# A nanobody against Nocardia CutA

The target is the divalent cation tolerance protein CutA from Nocardia.

Target sequence: MSTEVWSITTTTPTEEAAVAIADAAVAGRLAGAAWVSGPLQSSWWHLGESGHGSEWKVELRTTTALRDQLAACIKDLHPWDNPELTGTRIEWCLDEYRQWIEKSTGAPE

Starting nanobody, numbered sequentially along the chain: EVQLVESGGGVVQPGGSLRLSCVASRIIVSESIMAWYRQTPGNQRDWLATIYRKGTLQYADSVKGRFTVSRDNAKNTVYLQMNSLRPEDTALYYCRDIISNYWGQGTLVTVSS

Co-folded model of the target and the binder:
Amino acid sequence: MSTEVWSITTTTPTEEAAVAIADAAVAGRLAGAAWVSGPLQSSWWHLGESGHGSEWKVELRTTTALRDQLAACIKDLHPWDNPELTGTRIEWCLDEYRQWIEKSTGAPE
Amino acid sequence: EVQLVESGGGVVQPGGSLRLSCVASRIIVSESIMAWYRQTPGNQRDWLATIYRKGTLQYADSVKGRFTVSRDNAKNTVYLQMNSLRPEDTALYYCRDIISNYWGQGTLVTVSS
Repeated sequence: MSTEVWSITTTTPTEEAAVAIADAAVAGRLAGAAWVSGPLQSSWWHLGESGHGSEWKVELRTTTALRDQLAACIKDLHPWDNPELTGTRIEWCLDEYRQWIEKSTGAPE
Repeated sequence: EVQLVESGGGVVQPGGSLRLSCVASRIIVSESIMAWYRQTPGNQRDWLATIYRKGTLQYADSVKGRFTVSRDNAKNTVYLQMNSLRPEDTALYYCRDIISNYWGQGTLVTVSS
């Protein structure tokens, strides 16, 4: 099968946590790219009541081969015990972009 | 700067065992994400195992059940215990700190009769 590219998303309570995750994932070549956005206003349910807060979002690009390692890295660095950590397989992307993600992830040659 | 020094490589017969060590300086291994890789000539480095800050262990399918990663925090050292070695395990083995993206120099393991 050709390499599948994944979009992985998590949110954090602070910008510092988001940047740490993004930088570690890319430096470790578990993701080819990562973006931090925020602050974002969030709305959610907690203990039967609605609430809101400020969060930072990390979006990362990786491959099927590295998805589970990336998820474990994110979970390990994350300040929450049960964070949002979701993935979507990218149905279509430019071939050159897929190739770039492949070259940018995994062990250096 | 971070330094990682691998040792424990050598020549071993098929079915044998070796324990590799990775001694770290200027980082604390228990506060980092440490991994083992191996490389054969002409090929990419293959990921083998990771030990996470929180103690979770993760293995590549090719070594699961035969290799065990661990650490000794007092010695600031990460280990790779390799059992039931096969000729295909012959490679240069590297330790890596994922967070800092530093690699050791590698230690050679040769599995031959």

All structures and changes in binding described here are computed predictions, and none has been confirmed by measurement.

## Round 1: Arg53Ala

The Arg53Ala swap is predicted to hurt binding. Binder Arg53, in CDR2, forms a salt bridge and backbone hydrogen bonds with target Asp76, and packs against that residue and Leu77. Alanine has neither the charge nor the reach to replace the side chain, which probably explains why the variant finds no reliable pose. The starting nanobody remains the working design.

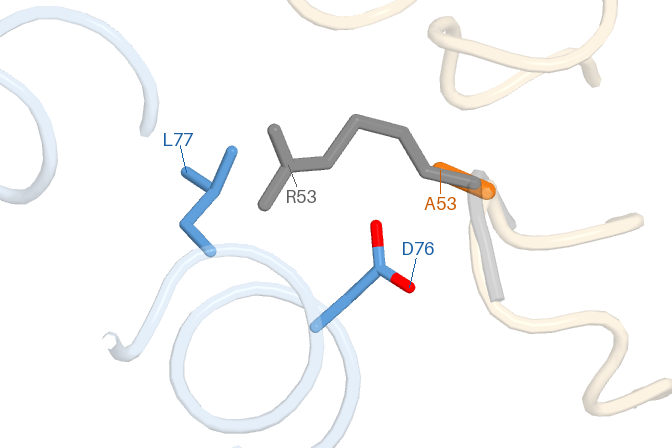
Arg53Ala beside target Asp76 and Leu77, with the old side chain in gray, the new one in orange and target residues in blue. In every panel, a dashed line is a polar contact in that particular model; a bond that most other predictions lack is treated as absent in the text.

## Round 2: Gln58Arg

Swapped into the working design, Gln58Arg impairs predicted binding. Binder Gln58, also in CDR2, rests against target Gln69. With arginine the complex cannot be modelled confidently, perhaps because a longer, charged side chain fits this spot poorly. Glutamine stays.

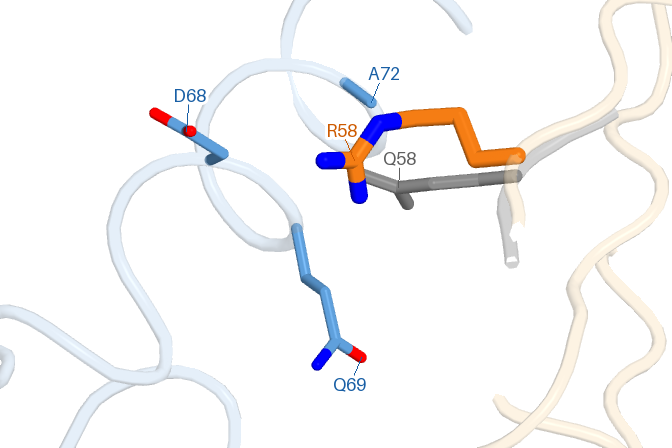
Gln58Arg with target Asp68, Gln69 and Ala72.

## Round 3: Thr50Asn/Ser100Gly

With Thr50Asn/Ser100Gly in place, the nanobody is expected to bind better. Neither original residue holds a steady contact with the target. Afterwards, binder Asn50 in CDR2 only grazes target Gln69, and Gly100 in CDR3 still has no lasting partner.

More happens elsewhere. Binder Ile98, Ile99 and Trp103 gain packing against target Leu30, Ala24 and Ala107, respectively. Binder Ile33 leaves target Leu77, and binder Asn101 loses its hydrogen bond to the backbone of target Ala27. The added nonpolar contact may outweigh these losses, but this round cannot divide the credit between the swaps. Both enter the working design.

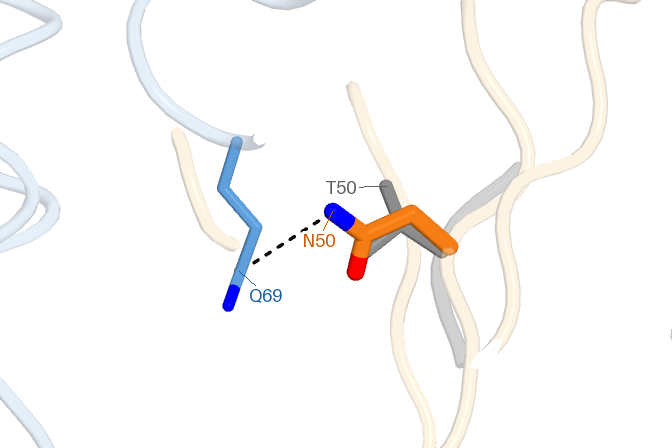
The Thr50Asn swap beside target Gln69.

## Round 4: Tyr52Asn/Arg53Ser

Under Tyr52Asn/Arg53Ser, predicted affinity falls sharply. Binder Tyr52, in CDR2, lies across Ala72, Cys73 and Asp76 on a helical stretch of the target, while its neighbour Arg53 pairs with the same aspartate. Two small polar residues remove both the ring and the charge, and no convincing pose remains. Either loss could be responsible, and the pair is discarded.

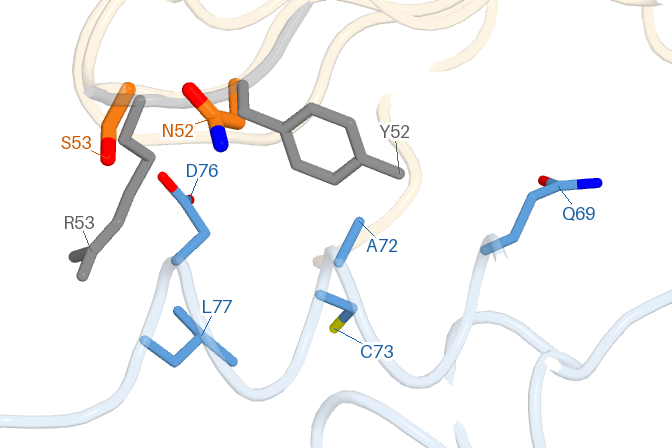
Tyr52Asn/Arg53Ser laid onto the earlier design's pose, with target Gln69, Ala72, Cys73, Asp76 and Leu77.

## Round 5: Arg53Leu

In predicted binding, Arg53Leu makes the nanobody inferior to the working design. Leucine still packs against target Asp76 and Leu77 and keeps a hydrogen bond from its own backbone to Asp76. The salt bridge and the bond to that aspartate's backbone disappear, as does the bond from binder Lys54 to the backbone of target Lys75. Binder Ile98 gains contact with target Gly28, but packing apparently cannot replace the polar interactions. Arginine is retained.

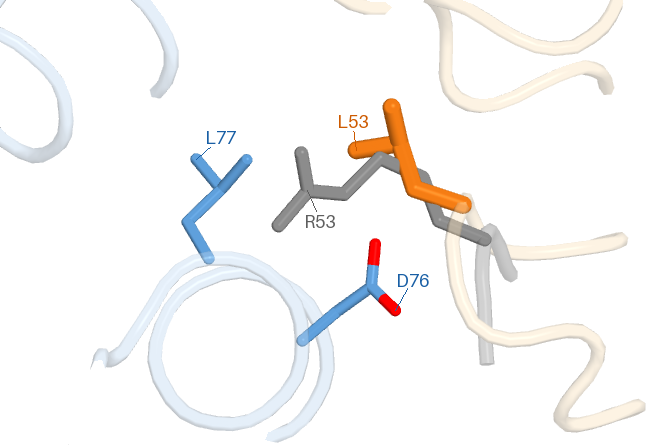
Arg53Leu with target Asp76 and Leu77.

## Round 6: Tyr52Ile

When Tyr52Ile is introduced, the modelled complex is much weaker. The tyrosine's packing on target Ala72, Cys73 and Asp76 gives way to an uncertain pose. Isoleucine is hydrophobic, but its short, branched shape is probably a poor substitute for a flat ring with a polar tip. The swap is dropped.

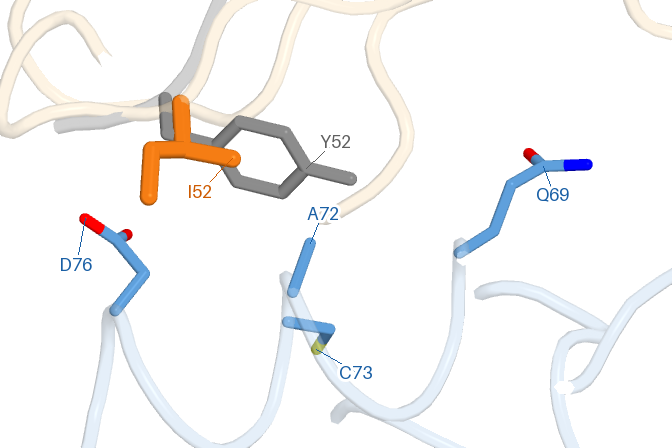
Tyr52Ile with target Gln69, Ala72, Cys73 and Asp76.

## Round 7: Tyr52Phe

The Tyr52Phe swap is predicted to hurt binding severely. Phenylalanine keeps the ring that lies on target Ala72, Cys73 and Asp76, yet the variant has no dependable placement. Those packing contacts do not explain the loss. Suspicion falls on the hydroxyl, the only group removed, and tyrosine stays.

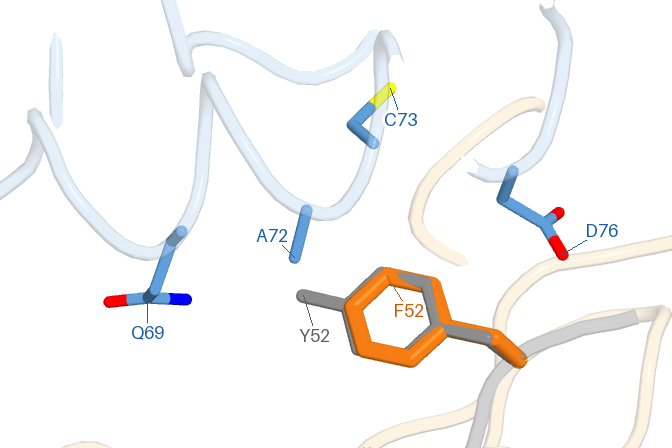
Tyr52Phe with target Gln69, Ala72, Cys73 and Asp76.

## Round 8: Tyr52Lys

Placed in the working design, Tyr52Lys greatly impairs computed binding. Lysine could in principle pair with target Asp76, but no trustworthy pose emerges. A flexible, charged chain presumably cannot cover target Ala72 and Cys73 as tyrosine does. It is not kept.

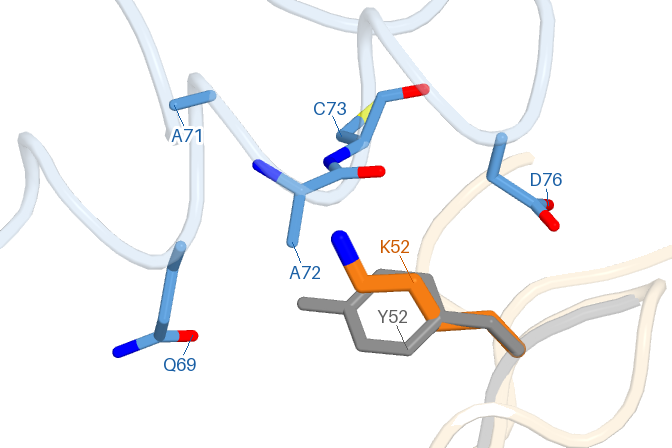
Tyr52Lys laid onto the earlier design's pose, with target Gln69, Ala71, Ala72, Cys73 and Asp76.

## Round 9: Ile33Leu

With Ile33Leu, the nanobody is expected to bind the target better. Binder residue 33, in CDR1, packs against target Cys73 both before and after the swap. The new contact is nearby, where binder Tyr52 gains a hydrogen bond to the backbone of target Gln69. Moving the side chain's branch one carbon outward may let the tyrosine settle more favorably. Leu33 joins the working design.

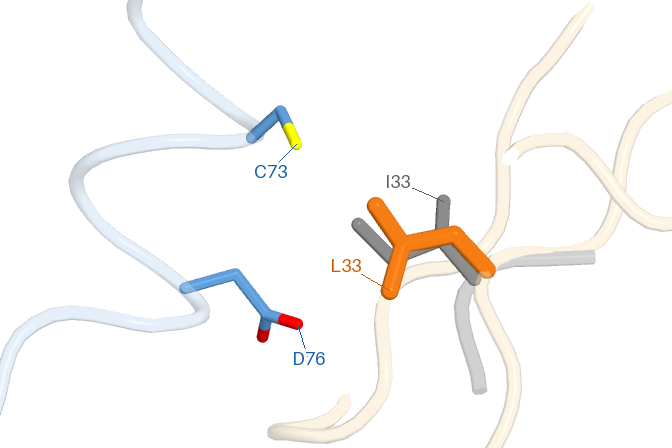
Ile33Leu with target Cys73 and Asp76.

## Round 10: Lys54Thr

Under Lys54Thr, computed affinity drops steeply. Binder Lys54, in CDR2, hydrogen-bonds to the backbones of target Lys75, Asp76 and His78. It also packs on Asp76 and bonds to it through its own backbone. Lysine's amine suits the carbonyls typically exposed where a helix ends, and threonine is probably too short to reach them. The variant lacks a credible pose, and lysine stays.

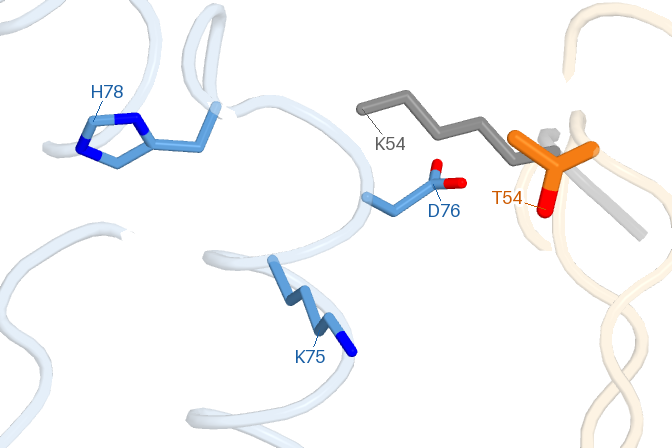
Lys54Thr with target Lys75, Asp76 and His78.

## Round 11: Arg53Leu

Tried now alongside Leu33, Arg53Leu leaves the nanobody far inferior to the working design in predicted binding. The salt bridge to target Asp76 is again removed, and this time the model cannot place the binder with confidence. The contacts do not show why the penalty is larger, but the result again suggests that the charge matters. Arg53 remains.

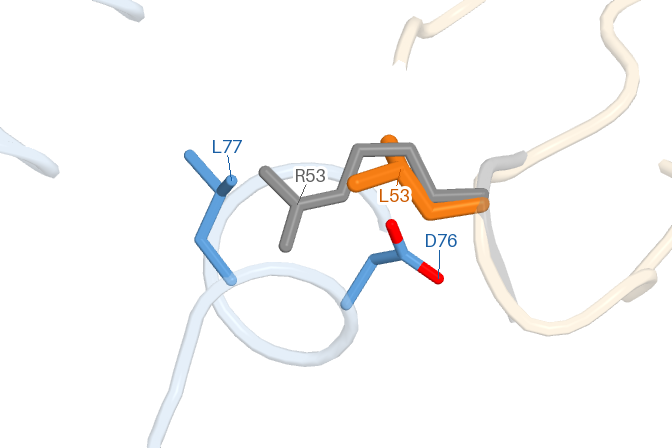
Arg53Leu beside target Asp76 and Leu77.

## Round 12: Tyr52Met

When Tyr52Met is introduced, the predicted complex is far weaker. Binder Tyr52 now combines packing on target Ala72, Cys73 and Asp76 with its bond to the Gln69 backbone. Methionine offers nonpolar bulk but neither a ring nor a hydroxyl, which likely accounts for its unresolved pose. The working design is unchanged.

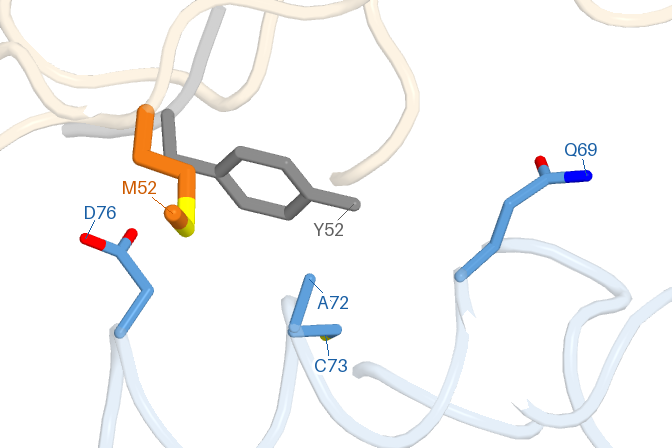
Tyr52Met with target Gln69, Ala72, Cys73 and Asp76.

## Round 13: Tyr52Phe

In the Leu33 background, Tyr52Phe is predicted to hurt binding badly. The ring still packs on target Ala72, Cys73 and Asp76, but its hydrogen bond to the Gln69 backbone is gone. Binder Asn50 also loses the hydrogen bond it has by now formed with target Gln69, and binder Gln58 shifts from that residue to target Ala72. The hydroxyl thus seems to organize several contacts around Gln69. Tyrosine is kept.

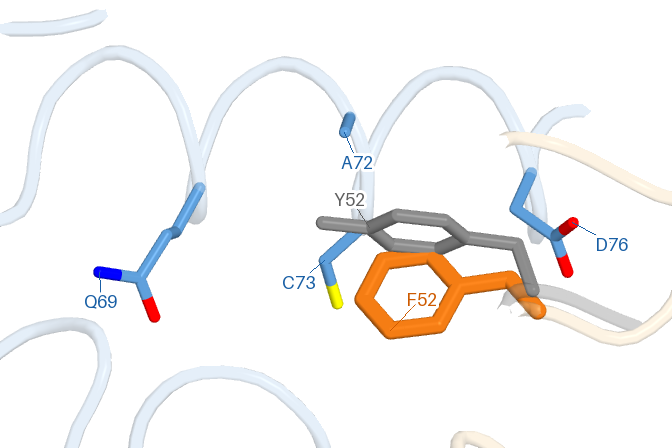
Tyr52Phe beside target Gln69, Ala72, Cys73 and Asp76.

## Round 14: Gln58Leu

Swapped into the working design, Gln58Leu boosts predicted binding. Binder Gln58 hydrogen-bonds to the backbone of target Asp68 and packs on Gln69. Leucine gives up the bond and packs on both residues, while binder Arg53 loses touch with target Leu77.

Even polar side chains have nonpolar stems, and covering these may be worth more than a hydrogen bond that competes with water. A preference for compact, uncharged packing would also fit the result with arginine in round 2. Leu58 is carried forward.

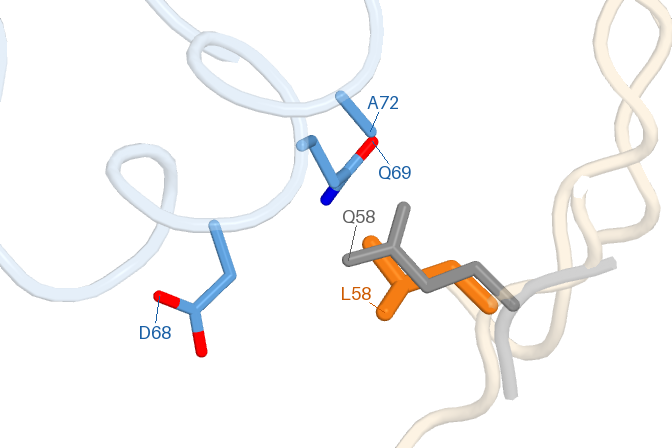
Gln58Leu with target Asp68, Gln69 and Ala72.

## Round 15: Tyr52Phe

With Tyr52Phe added to the Leu58 design, the nanobody is expected to bind much worse. The ring's packing survives, but binder residues 52 and 50 again lose their hydrogen bonds to target Gln69. Binder Arg53 trades packing on target Asp76 for Leu77. Leu58 apparently cannot make up for the missing hydroxyl, so tyrosine stays.

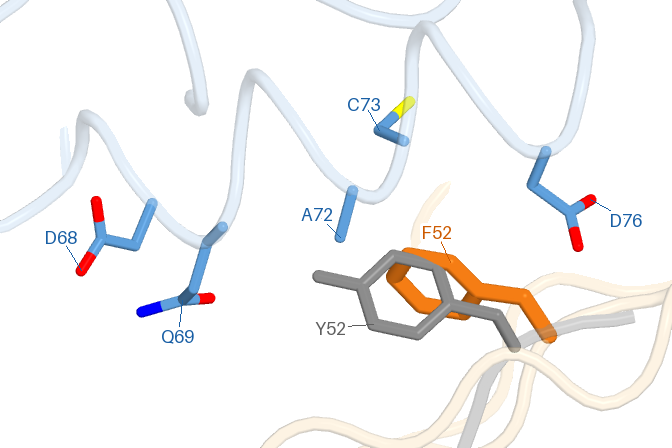
Tyr52Phe with target Asp68, Gln69, Ala72, Cys73 and Asp76.

## Round 16: Asn50Thr

Under Asn50Thr, predicted affinity moves far downward. Binder Asn50 hydrogen-bonds to target Gln69, whereas threonine merely brushes it, probably because its hydroxyl has less reach than the amide. Binder Arg53 regains target Leu77, and binder Arg96 bonds to the backbone of target Gly28, without offsetting the loss. This reversal isolates one swap from round 3 and shows that Asn50, which is retained, matters in the present design.

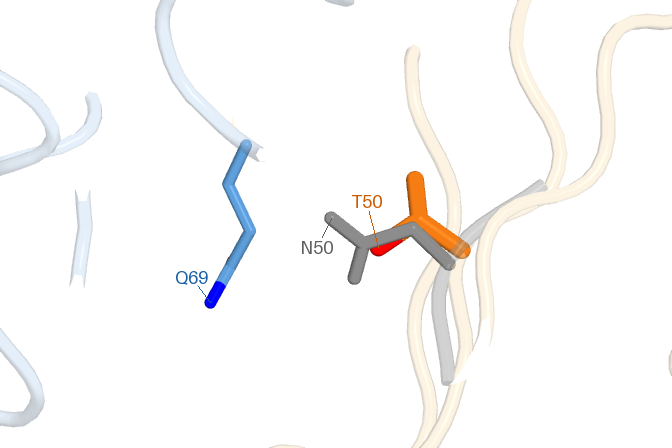
Asn50Thr beside target Gln69.

## Round 17: Tyr52Arg

In computed binding, Tyr52Arg makes the nanobody far inferior to the working design. Arginine can donate hydrogen bonds, but it yields no well-defined complex. It presumably cannot lie on target Ala72, Cys73 and Asp76 while meeting the Gln69 backbone as tyrosine does. The swap is set aside.

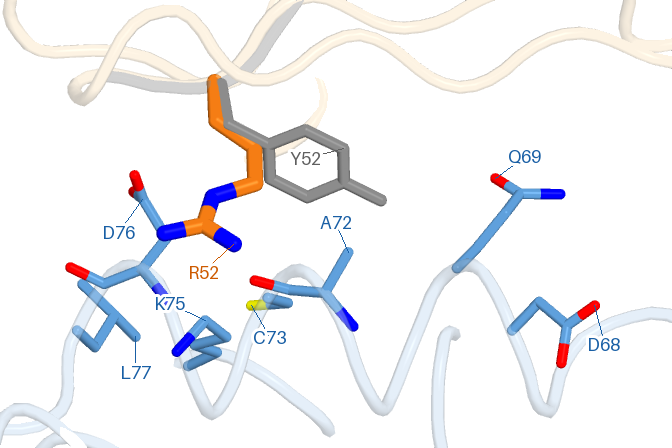
Tyr52Arg laid onto the earlier design's pose, with target Asp68, Gln69, Ala72, Cys73, Lys75, Asp76 and Leu77.

## The resulting design

The best design is that of round 14, carrying Ile33Leu/Thr50Asn/Gln58Leu/Ser100Gly. It is predicted to bind far better than the starting nanobody, and its interface is modelled with confidence.

Final sequence: EVQLVESGGGVVQPGGSLRLSCVASRIIVSESLMAWYRQTPGNQRDWLANIYRKGTLLYADSVKGRFTVSRDNAKNTVYLQMNSLRPEDTALYYCRDIIGNYWGQGTLVTVSS

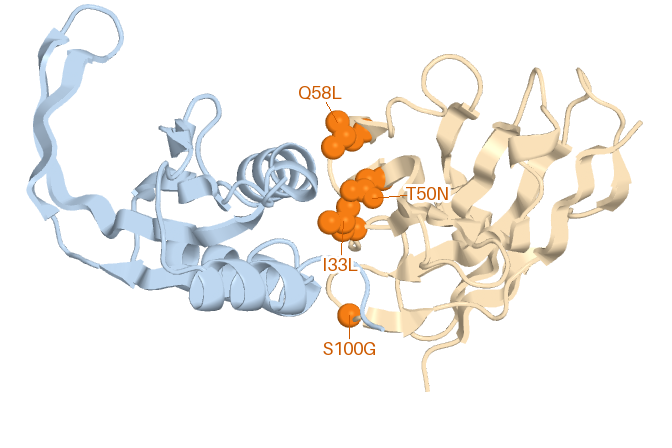
The final complex, with the target in pale blue, the binder in pale orange and side chains that differ from the start as orange spheres.

## What this target wants from a binder

The predictions favor a CDR2 that grips the target from Asp68 to His78. At its center, binder position 52 needs tyrosine, with a ring to cover target Ala72, Cys73 and Asp76 and a hydroxyl to meet the Gln69 backbone. Long, basic side chains are favored next to it: binder Arg53 for the salt bridge with target Asp76, and Lys54 for the backbones of target Asp76 and His78.

Target Gln69 takes hydrogen bonds from binder Asn50 and framework Trp47, while binder Leu58 packs against it and Asp68. Leucine is also preferred to isoleucine at binder position 33, probably for indirect reasons. A second, largely nonpolar patch sets binder Ile98 on target Gly28 and Leu30, Ile99 on target Ala24, and Trp103 on target Ala107. These three binder residues are never varied, and Gly100 is never tested alone.

The predictions argue against replacing binder Tyr52, even with phenylalanine, against short or uncharged residues at 53 and 54, and against threonine at 50 or arginine at 58. They favor added hydrophobic packing where it leaves the polar contacts with target Gln69 and Asp76 intact.